Antibody substitutions against a bacterial DUF4242 domain-containing protein

Target sequence: MPTFIIERDVPGADKLSQDDLCALSAKSNAVVADLGVPYTWITSYVAGDKLYCVHEAPSADVIREHAERGGFPANRITEVAAVIGPSTASQGRGK

Starting antibody Fv, numbered sequentially along each chain: VH: EVQLVESGGGLVQPGGSLRLSCAASGFTSSVSEMHWVRQAPGKGLEWVAYIYVVFGRISYADSVKGRFTISADTSKNTAYLQMNSLRAEDTAVYYCAREYLSPSDYVPLGFAYWGQGTLVTVSS VL: DIQMTQSPSSLSASVGDRVTITCRASQSVYISFAWYQQKPGKAPKLLIYSASTLQSGVPSRFSGSRSGTDFTLTISSLQPEDFATYYCQQILSIRYITFGQGTKVEIK

Computed backbone of the complex, before any changes:
């Protein structure tokens, strides 16, 4: 199932209270439960004036449906091509 | 302990204006989402307007677009409905309503909290 | 625009009766759907959300089900406090919500 990065423009995102973050997280969980298709919210990063969310979903259209149901912005949706980290250096040296 | 209280209703002539307030108390966070729902005498429920302050999201029912304005003052824990160009068909009890919020549970996809309502009568 | 067609518009029943109220959505809302009870002079009370999940404090005699775009509220054994008006609601898009027209449950 594809993984997507969703960028959400939220002016003052890095100043949201813990209560605000808890409330939007509970809302996202409720929407995920009600979508009726496979969907996984992996993680979200709150940084500056943005949220950077990482979801697994069947398509970008489902990502937009999640956003529409929850009242969330979905300014840019990008499918993840690859995930790399420190251990990736050891996995494919002859490339 | 948790309460929503509407105010600002009353009698107004067609073409007039009213501002409704919905004060929230007993919540641990400021008002971030709020709905307005109305019910004409002897009639059913009609959703009117929605605000989500954090994301700047606002929407209206077609029947009130261009005449009603929803807003919120998070410092006063209060949402507002400014109603302009009022018509006889706007006569109703106006409720504010909100989804259940719990840090440890899913938010229900339904209105778990309602105010008592405030009556707006639009009549000559 | 999603139309919610509720039936019947009213019914008469006796205490102990099994009561069934239906609501049809004009297009799929999956389980983004709720039921409310309203007594005269009171605000609506949430009974069921997500089509079939009972709200906290709601008696187990209430149940909800879905078959496609058809939703059903069932009261297994009607009690005196259940004489009220019942509304269905779709919430597929949080920024556009519609209610059914209501079903009044009266004493026979």
């Amino acid at each position: 199932m594809p993984t997507f990065i969703i960028e959400r423009d939220v002016p003052g995102a890095d100043k949201l209270s813990q209560d605000d973050l808890c409330a939007l997280s509970a809302k996202s969980n409720a929407v995920v439960a009600d979508l009726g298709v496979p969907y996984t919210w992996i993680t979200s990063y709150v940084a500056g004036d943005k949220l950077y969310c990482v979801h697994e979903a069947p398509s970008a259209d489902v990502i937009r449906e999640h956003a529409e149901r929850g009242g969330f912005p979905a300014n840019r949706i990008t499918e993840v091509a690859a995930v790399i980290g420190p251990s990736t250096a050891s996995q494919g040296r002859g490339k | 302990e948790v309460q929503l209280v509407e105010s600002g209703g009353g009698l107004v002539q067609p073409g007039g204006s009213l501002r409704l307030s919905c004060a929230a108390s007993g919540f641990t966070s400021s008002v971030s989402e709020m709905h307005w729902v109305r019910q004409a005498p002897g009639k059913g429920l009609e959703w009117v307007a929605y605000i989500y302050v954090v994301f700047g999201r606002i929407s209206y029912a077609d029947s009130v677009k261009g005449r009603f304005t929803i807003s919120a003052d998070t410092s006063k824990n209060t949402a507002y409905l400014q109603m302009n160009s009022l018509r006889a068909e706007d006569t109703a009890v106006y409720y504010c309503a909100r989804e259940y919020l719990s840090p440890s549970d899913y938010v229900p996809l339904g209105f778990a909290y309602w105010g008592q309502g405030t009556l707006v009568t639009v009549s000559s | 625009d999603i139309q919610m067609t509720q039936s019947p518009s009213s019914l008469s029943a006796s205490v102990g009766d099994r009561v069934t109220i239906t609501c049809r959505a004009s297009q799929s809302v999956y389980i983004s759907f709720a039921w409310y009870q309203q007594k005269p002079g009171k605000a609506p009370k949430l009974l069921i959300y997500s089509a079939s999940t009972l709200q906290s404090g709601v008696p187990s005699r209430f149940s909800g089900s879905r078959s496609g775009t058809d939703f059903t509220l069932t009261i297994s054994s009607l009690q005196p406090e259940d004489f009220a008006t019942y509304y269905c609601q779709q919430i597929l898009s949080i920024r556009y919500i519609t209610f059914g027209q209501g079903t009044k449950v009266e004493i026979k």

The structures and binding effects described here are computed predictions, not experimental findings.

1. Q: Light Tyr30 grazes target Leu35, and light Ser32 hydrogen-bonds to target Arg69. Are threonine in place of Tyr30 and tyrosine in place of Ser32 likely to hurt the interaction?
A: Yes, predicted binding worsens, so the starting design remains the parent, the best design so far. The mutant has no reliable pose, leaving the cause unclear and neither substitution individually to blame.

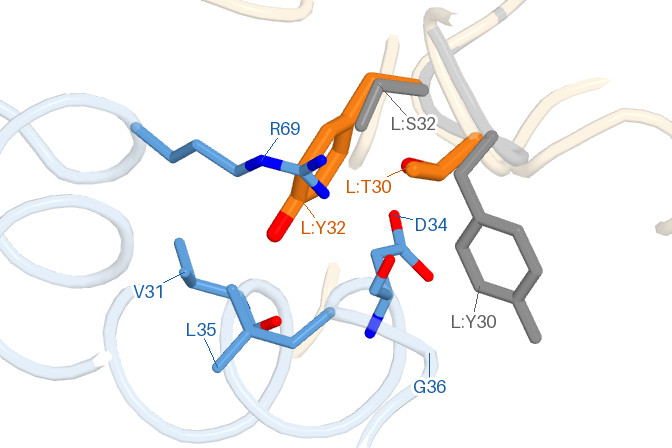
Tyrosine in place of light Ser32 and threonine in place of light Tyr30, overlaid on the parent's pose near target Asp34, Leu35 and Arg69, with old side chains gray, new ones orange and target residues blue. The close-ups each come from a single predicted structure, whose polar contacts are dashed; the text goes by what most predictions agree on, which may be fewer bonds.

2. Q: Heavy Arg57 brushes target Glu68, Gly71, Phe72 and Pro73. True or false: with tryptophan in place of Arg57, predicted binding is weaker than the parent's.
A: True, and by a wide margin. No dependable pose emerges, but a rigid, bulky ring may fit poorly where a flexible chain lay.

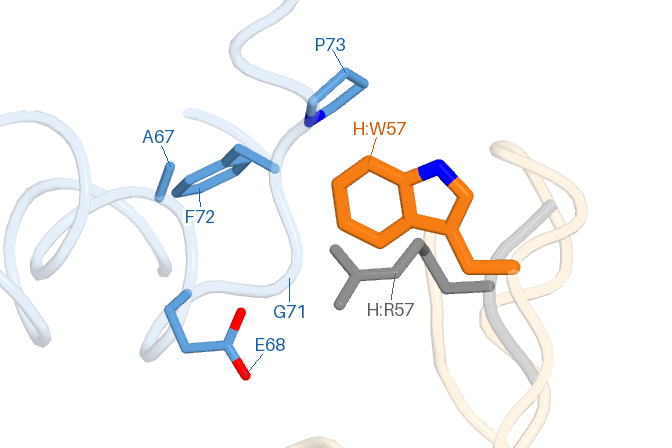
Tryptophan in place of heavy Arg57, near target Glu68, Gly71, Phe72 and Pro73.

3. Q: Heavy Tyr52 rests against target Gly71, while light Ile91 has no lasting target contact. Phenylalanine in place of Tyr52 and arginine in place of Ile91: keep or toss?
A: Keep; predicted binding improves greatly, making this the new parent. Phe52 adds target Leu24 to its packing, and Arg91 hydrogen-bonds to the backbone of target Arg69. Heavy Ser29 and Val31 engage target Asp20, Val31 also meets Leu24, and light Ile94 leaves Arg69. Shedding a hydroxyl plausibly suits the nonpolar patch, while arginine's length reaches a backbone oxygen, but the credit cannot be divided.

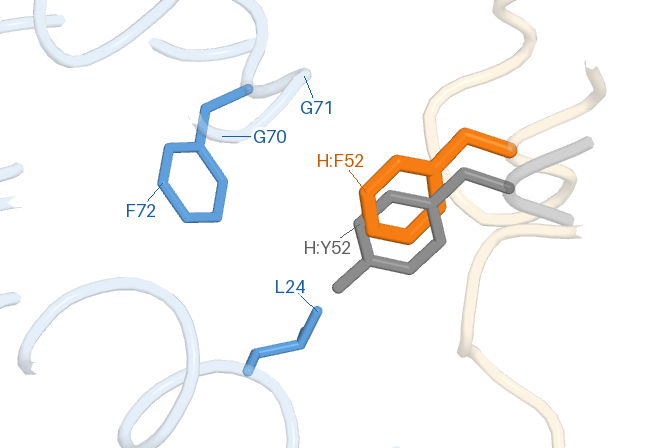
Phenylalanine in place of heavy Tyr52, near target Leu24, Gly71 and Phe72.

4. Q: Heavy Leu109, in CDR-H3, lies against target Ala30, Val31 and Asp34. Would you expect lysine in place of Leu109 to hurt the interaction?
A: Yes, the predicted loss is large. Lys109 holds no steady contact, even with Asp34. Heavy Ser30 gains hydrogen bonds to target Asp20, but heavy Val107 leaves target Ala26. This helix surface probably needs leucine's nonpolar shape more than a positive charge.

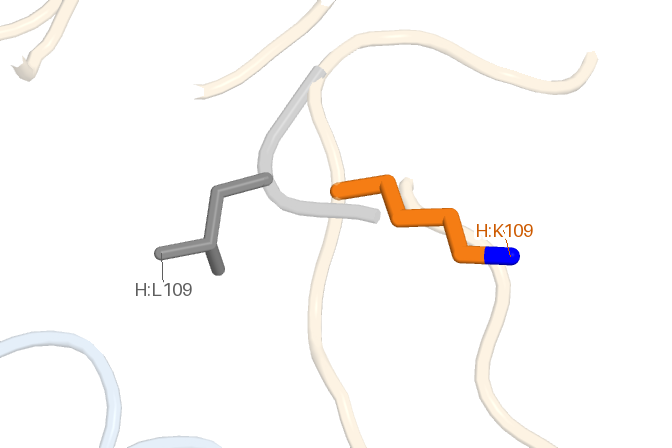
Lysine in place of heavy Leu109, with the parent overlaid on the mutant's pose and no target residue near enough to draw.

5. Q: Heavy Leu109 covers target Ala30, Val31 and Asp34, and light Tyr30 now packs against target Leu35 and Gly36. True or false: isoleucine in place of Leu109 with histidine in place of Tyr30 weakens predicted binding.
A: True, severely. Ile109 loses its hold, and His30 only skims target Asp34, Leu35 and Arg69. Isoleucine branches closer to the backbone, so shape may matter as well as hydrophobicity, although the smaller histidine ring could also be responsible.

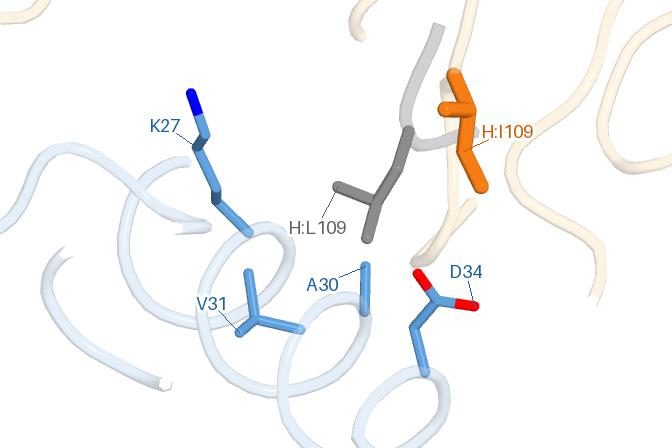
Isoleucine in place of heavy Leu109, near target Lys27, Ala30, Val31 and Asp34.

6. Q: Light Ile94 touches target Gly70 and shares a backbone hydrogen bond with target Glu68. Proline in place of Ile94: keep or toss?
A: Keep; predicted binding improves, and this becomes the parent. Pro94 settles against target Arg69, and light Ser93 against Glu68. The backbone bond disappears, as do heavy Arg57's salt bridge to Glu68 and heavy Phe55's contact with target Gly71. Proline may compensate by stiffening CDR-L3 in a useful shape.

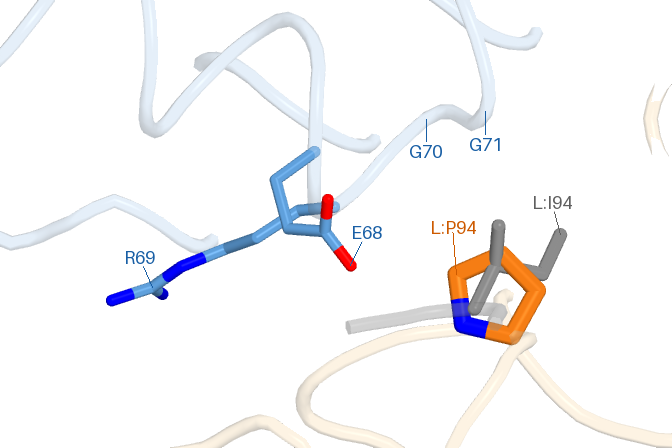
Proline in place of light Ile94, near target Glu68, Arg69 and Gly70.

7. Q: Heavy Thr28 makes glancing contact with target Asp19. Is alanine in place of Thr28 likely to hurt the interaction?
A: No, predicted binding stays about the same, and the parent is retained. Ala28 grazes Asp19 too, suggesting that this peripheral side chain contributes little.

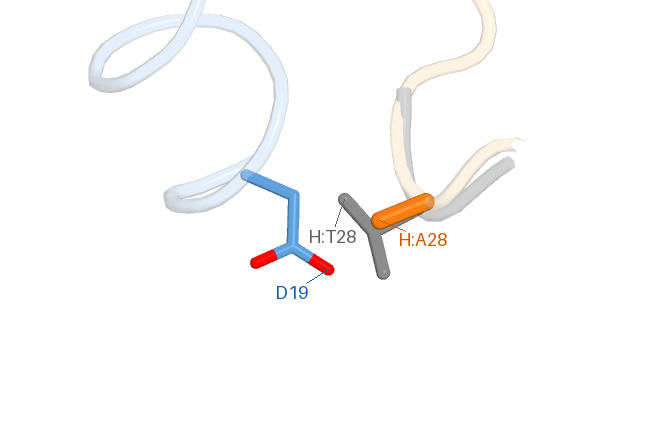
Alanine in place of heavy Thr28, near target Asp19.

8. Q: Heavy Phe52 packs against target Leu24 and Gly71, and light Ser93 touches and hydrogen-bonds to target Glu68. True or false: serine in place of Phe52 with tyrosine in place of Ser93 lowers predicted affinity.
A: True, sharply. Tyr93 hydrogen-bonds to target Glu65 and lies along Glu68 and Arg69, but Ser52 loses contact, and heavy Val31, Val107 and Leu109 each give up some packing. Removing the ring from a nonpolar patch is a plausible cause, though it is not tested alone.

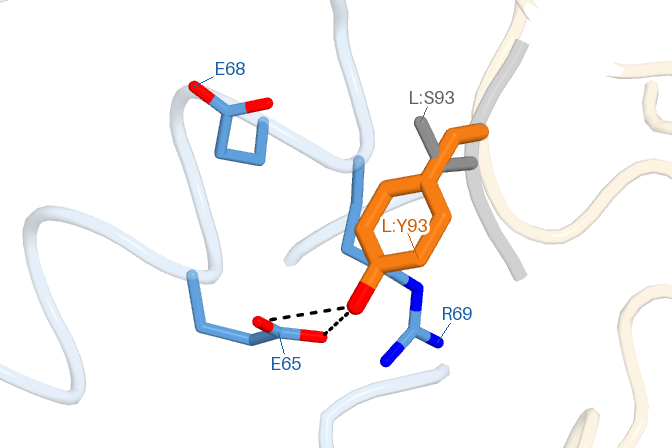
Tyrosine in place of light Ser93, near target Glu65, Glu68 and Arg69.

9. Q: Light Ser32 now only brushes target Asp34 and Arg69. Aspartate in place of Ser32: keep or toss?
A: Toss; predicted binding is much worse. Asp32 forms a salt bridge with Arg69 but sits close to the like charge of Asp34, and light Arg91 loses its bond to the Arg69 backbone. Those costs seem to outweigh the new attraction. Together with the earlier tyrosine mutant, this suggests a spot suited to something small and neutral.

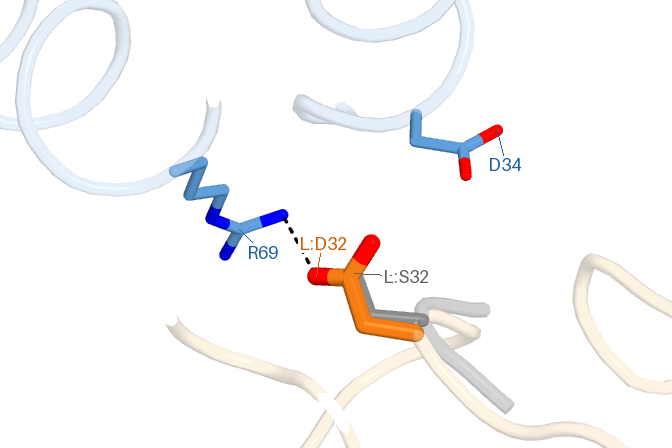
Aspartate in place of light Ser32, near target Asp34 and Arg69.

10. Q: Heavy Leu109 sits on target Ala30, Val31 and Asp34, while light Leu92 grazes target Arg69. Are alanine in place of Leu109 and arginine in place of Leu92 likely to hurt the interaction?
A: Yes, predicted binding declines. Ala109 makes no lasting contact, presumably being too short. Arg92 forms a salt bridge with target Glu65 but approaches the positive Arg69, and light Arg91's bond to that residue's backbone is lost. Either substitution could contribute.

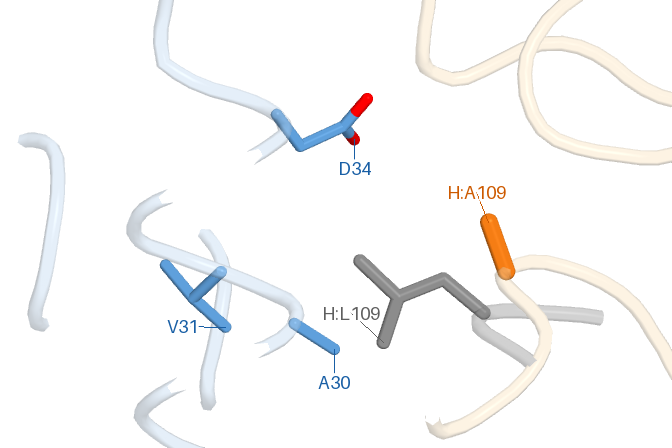
Alanine in place of heavy Leu109, near target Ala30, Val31 and Asp34.

11. Q: Heavy Ser30 lightly touches target Asp20, and heavy Val107 packs against target Ala26 and Lys27. True or false: arginine in place of Ser30 with serine in place of Val107 weakens predicted binding.
A: False; it is roughly equal, so the parent stays. Arg30 hydrogen-bonds to Asp20 through its backbone, and Ser107 stays against Ala26, adding a bond between their backbones. Heavy Phe52 slips off target Leu24. The new bonds may offset the lost packing.

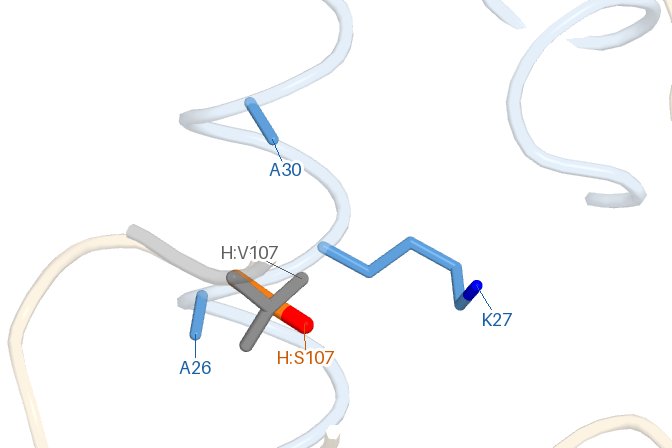
Serine in place of heavy Val107, near target Ala26, Lys27 and Ala30.

12. Q: Heavy Arg57 now hydrogen-bonds to the backbone of target Phe72, and light Ser93 to target Glu68. Phenylalanine in place of Arg57 and methionine in place of Ser93: keep or toss?
A: Toss; predicted binding falls steeply. Phe57 rests on target Gly71 and Met93 on Glu68, but neither side chain can supply the former hydrogen bond. Nonpolar groups may suit this polar edge poorly, though their separate effects are unknown.

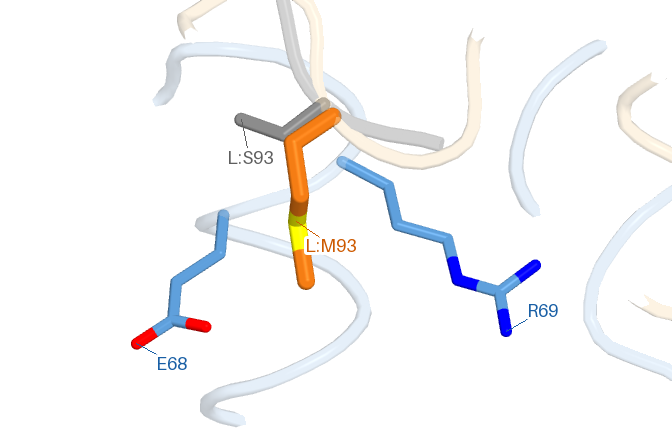
Methionine in place of light Ser93, near target Glu68 and Arg69.

13. Q: Heavy Arg57 reaches the backbone of target Phe72. Would glutamine in place of Arg57 be expected to hurt the interaction?
A: No, predicted binding is about level, and the parent is unchanged. Gln57 merely skims target Gly71, and heavy Val107 leaves target Lys27. Neither arginine's charge nor its hydrogen bond appears essential when the replacement is flexible and polar.

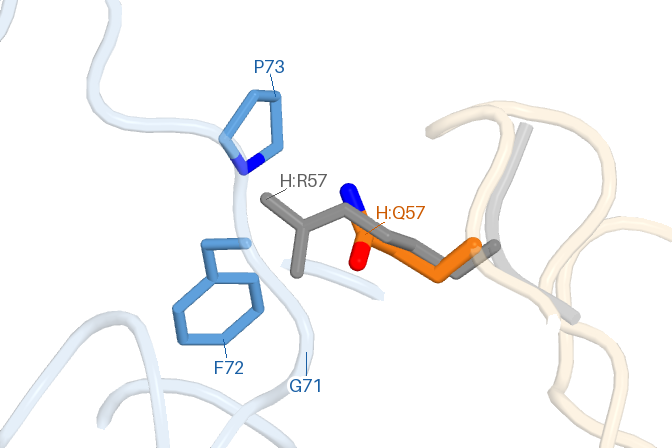
Glutamine in place of heavy Arg57, near target Gly71, Phe72 and Pro73.

14. Q: Heavy Glu33 forms a salt bridge with target Lys27, and light Ser50 hydrogen-bonds to target Asp34. True or false: leucine in place of Glu33 with alanine in place of Ser50 reduces predicted affinity.
A: True, greatly. Leu33 only grazes Lys27, Ala50 loses contact, and light Arg91's bond to target Arg69 disappears. Light Ser32 picks up Asp34, apparently too little compensation for removing polar partners from both charged residues.

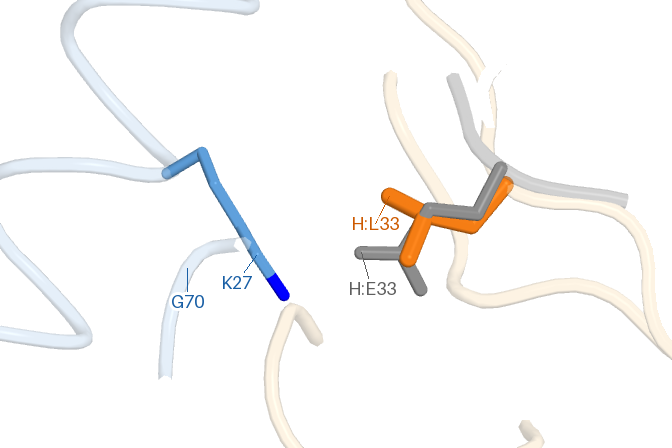
Leucine in place of heavy Glu33, near target Lys27 and Gly70.

15. Q: Heavy Glu33 pairs with target Lys27, while heavy Phe55 nestles among target Val10, Leu24, Phe72 and Pro73. Tyrosine in place of Glu33 and tryptophan in place of Phe55: keep or toss?
A: Toss; predicted binding is far poorer. Without a trustworthy pose, contacts cannot explain why. Tyrosine removes a charge partner for Lys27, and tryptophan may overfill the nonpolar patch.

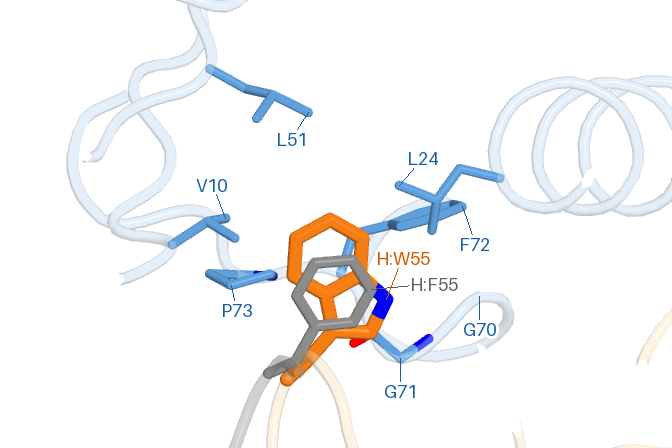
Tryptophan in place of heavy Phe55, near target Val10, Leu24, Phe72 and Pro73.

16. Q: Heavy Arg57 donates a hydrogen bond to the backbone of target Phe72. Is tyrosine in place of Arg57 likely to hurt the interaction?
A: Yes, the predicted drop is large. Tyr57 packs against target Gly71 and Pro73 and loses the bond. Since glutamine loses it without penalty, the aromatic ring is the likelier problem, consistent with the tryptophan and phenylalanine mutants, although the contacts show no obvious fault.

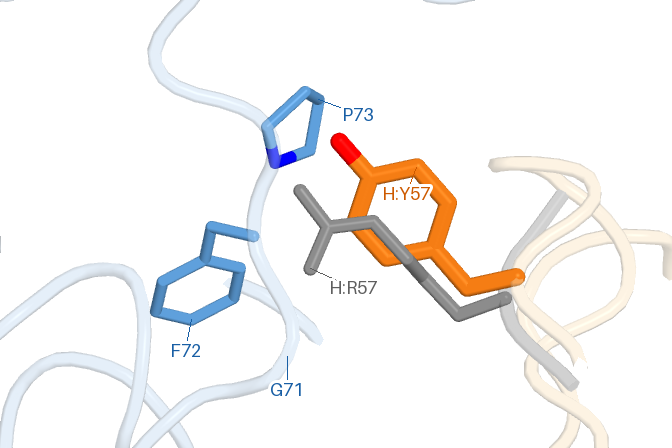
Tyrosine in place of heavy Arg57, near target Gly71, Phe72 and Pro73.

17. Q: Heavy Glu99 forms a salt bridge with target Lys27, and light Ser50 hydrogen-bonds to target Asp34. True or false: aspartate in place of Glu99 with asparagine in place of Ser50 weakens predicted binding.
A: True, it is weaker. Asp99 preserves the bridge, and light Arg91 no longer sits near Lys27's like charge, but Asn50 loses contact and heavy Leu109 leaves target Ala30 and Val31. The shorter acid or the larger amide may shift the fit along this helix.

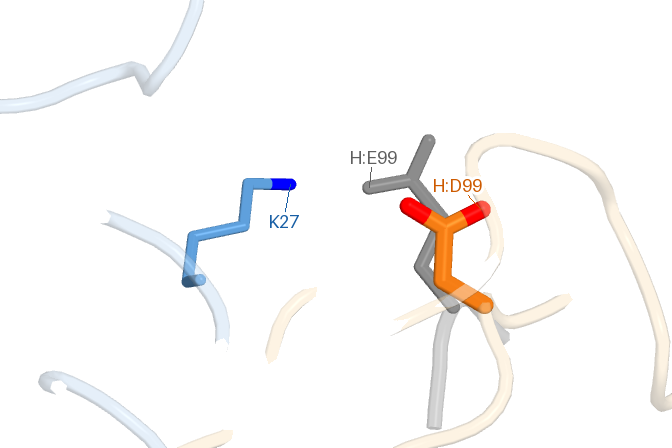
Aspartate in place of heavy Glu99, near target Lys27.

The best design overall is mutant 6, which carries heavy Phe52, light Arg91 and light Pro94. It has a confidently modelled interface and is predicted to bind far better than the starting antibody.

Final sequences: VH: EVQLVESGGGLVQPGGSLRLSCAASGFTSSVSEMHWVRQAPGKGLEWVAYIFVVFGRISYADSVKGRFTISADTSKNTAYLQMNSLRAEDTAVYYCAREYLSPSDYVPLGFAYWGQGTLVTVSS VL: DIQMTQSPSSLSASVGDRVTITCRASQSVYISFAWYQQKPGKAPKLLIYSASTLQSGVPSRFSGSRSGTDFTLTISSLQPEDFATYYCQQRLSPRYITFGQGTKVEIK

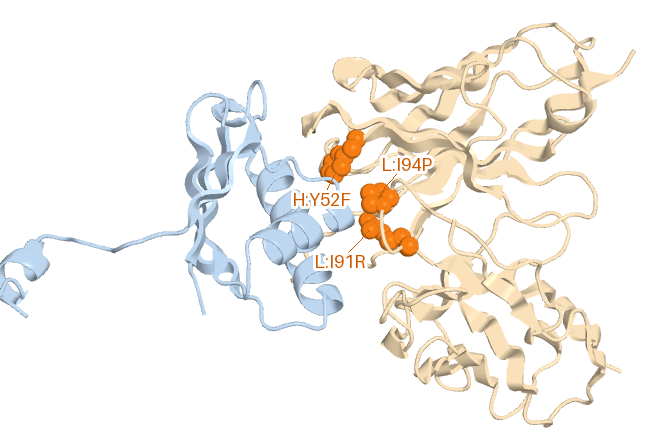
The final complex, with the target pale blue, the antibody pale orange and the side chains that differ from the start as orange spheres.

The predictions favor well-fitted nonpolar side chains on the target's nonpolar patches: phenylalanines at heavy 52 and 55 around target Val10, Leu24 and Gly71 to Pro73, and leucine at heavy 109 against target Ala30 and Val31. Light Tyr30 extends the packing to target Leu35 and Gly36.

They also favor acidic partners for target Lys27 at heavy 33 and 99, and serines at light 50 and 93 for target Asp34 and Glu68. Light Arg91 reaches the backbone of target Arg69, with Pro94 packing alongside and Arg95 pairing with Glu68. Many of these preferences rest on paired substitutions, so their individual weights are uncertain. Heavy 28 tolerates alanine, and heavy 57 accepts arginine or glutamine.

The predictions argue against aromatic rings at heavy 57, replacing heavy Leu109, removing the partners of target Lys27 and Asp34, and adding a charge beside a like charge, as at light 32, even when it gains a salt bridge.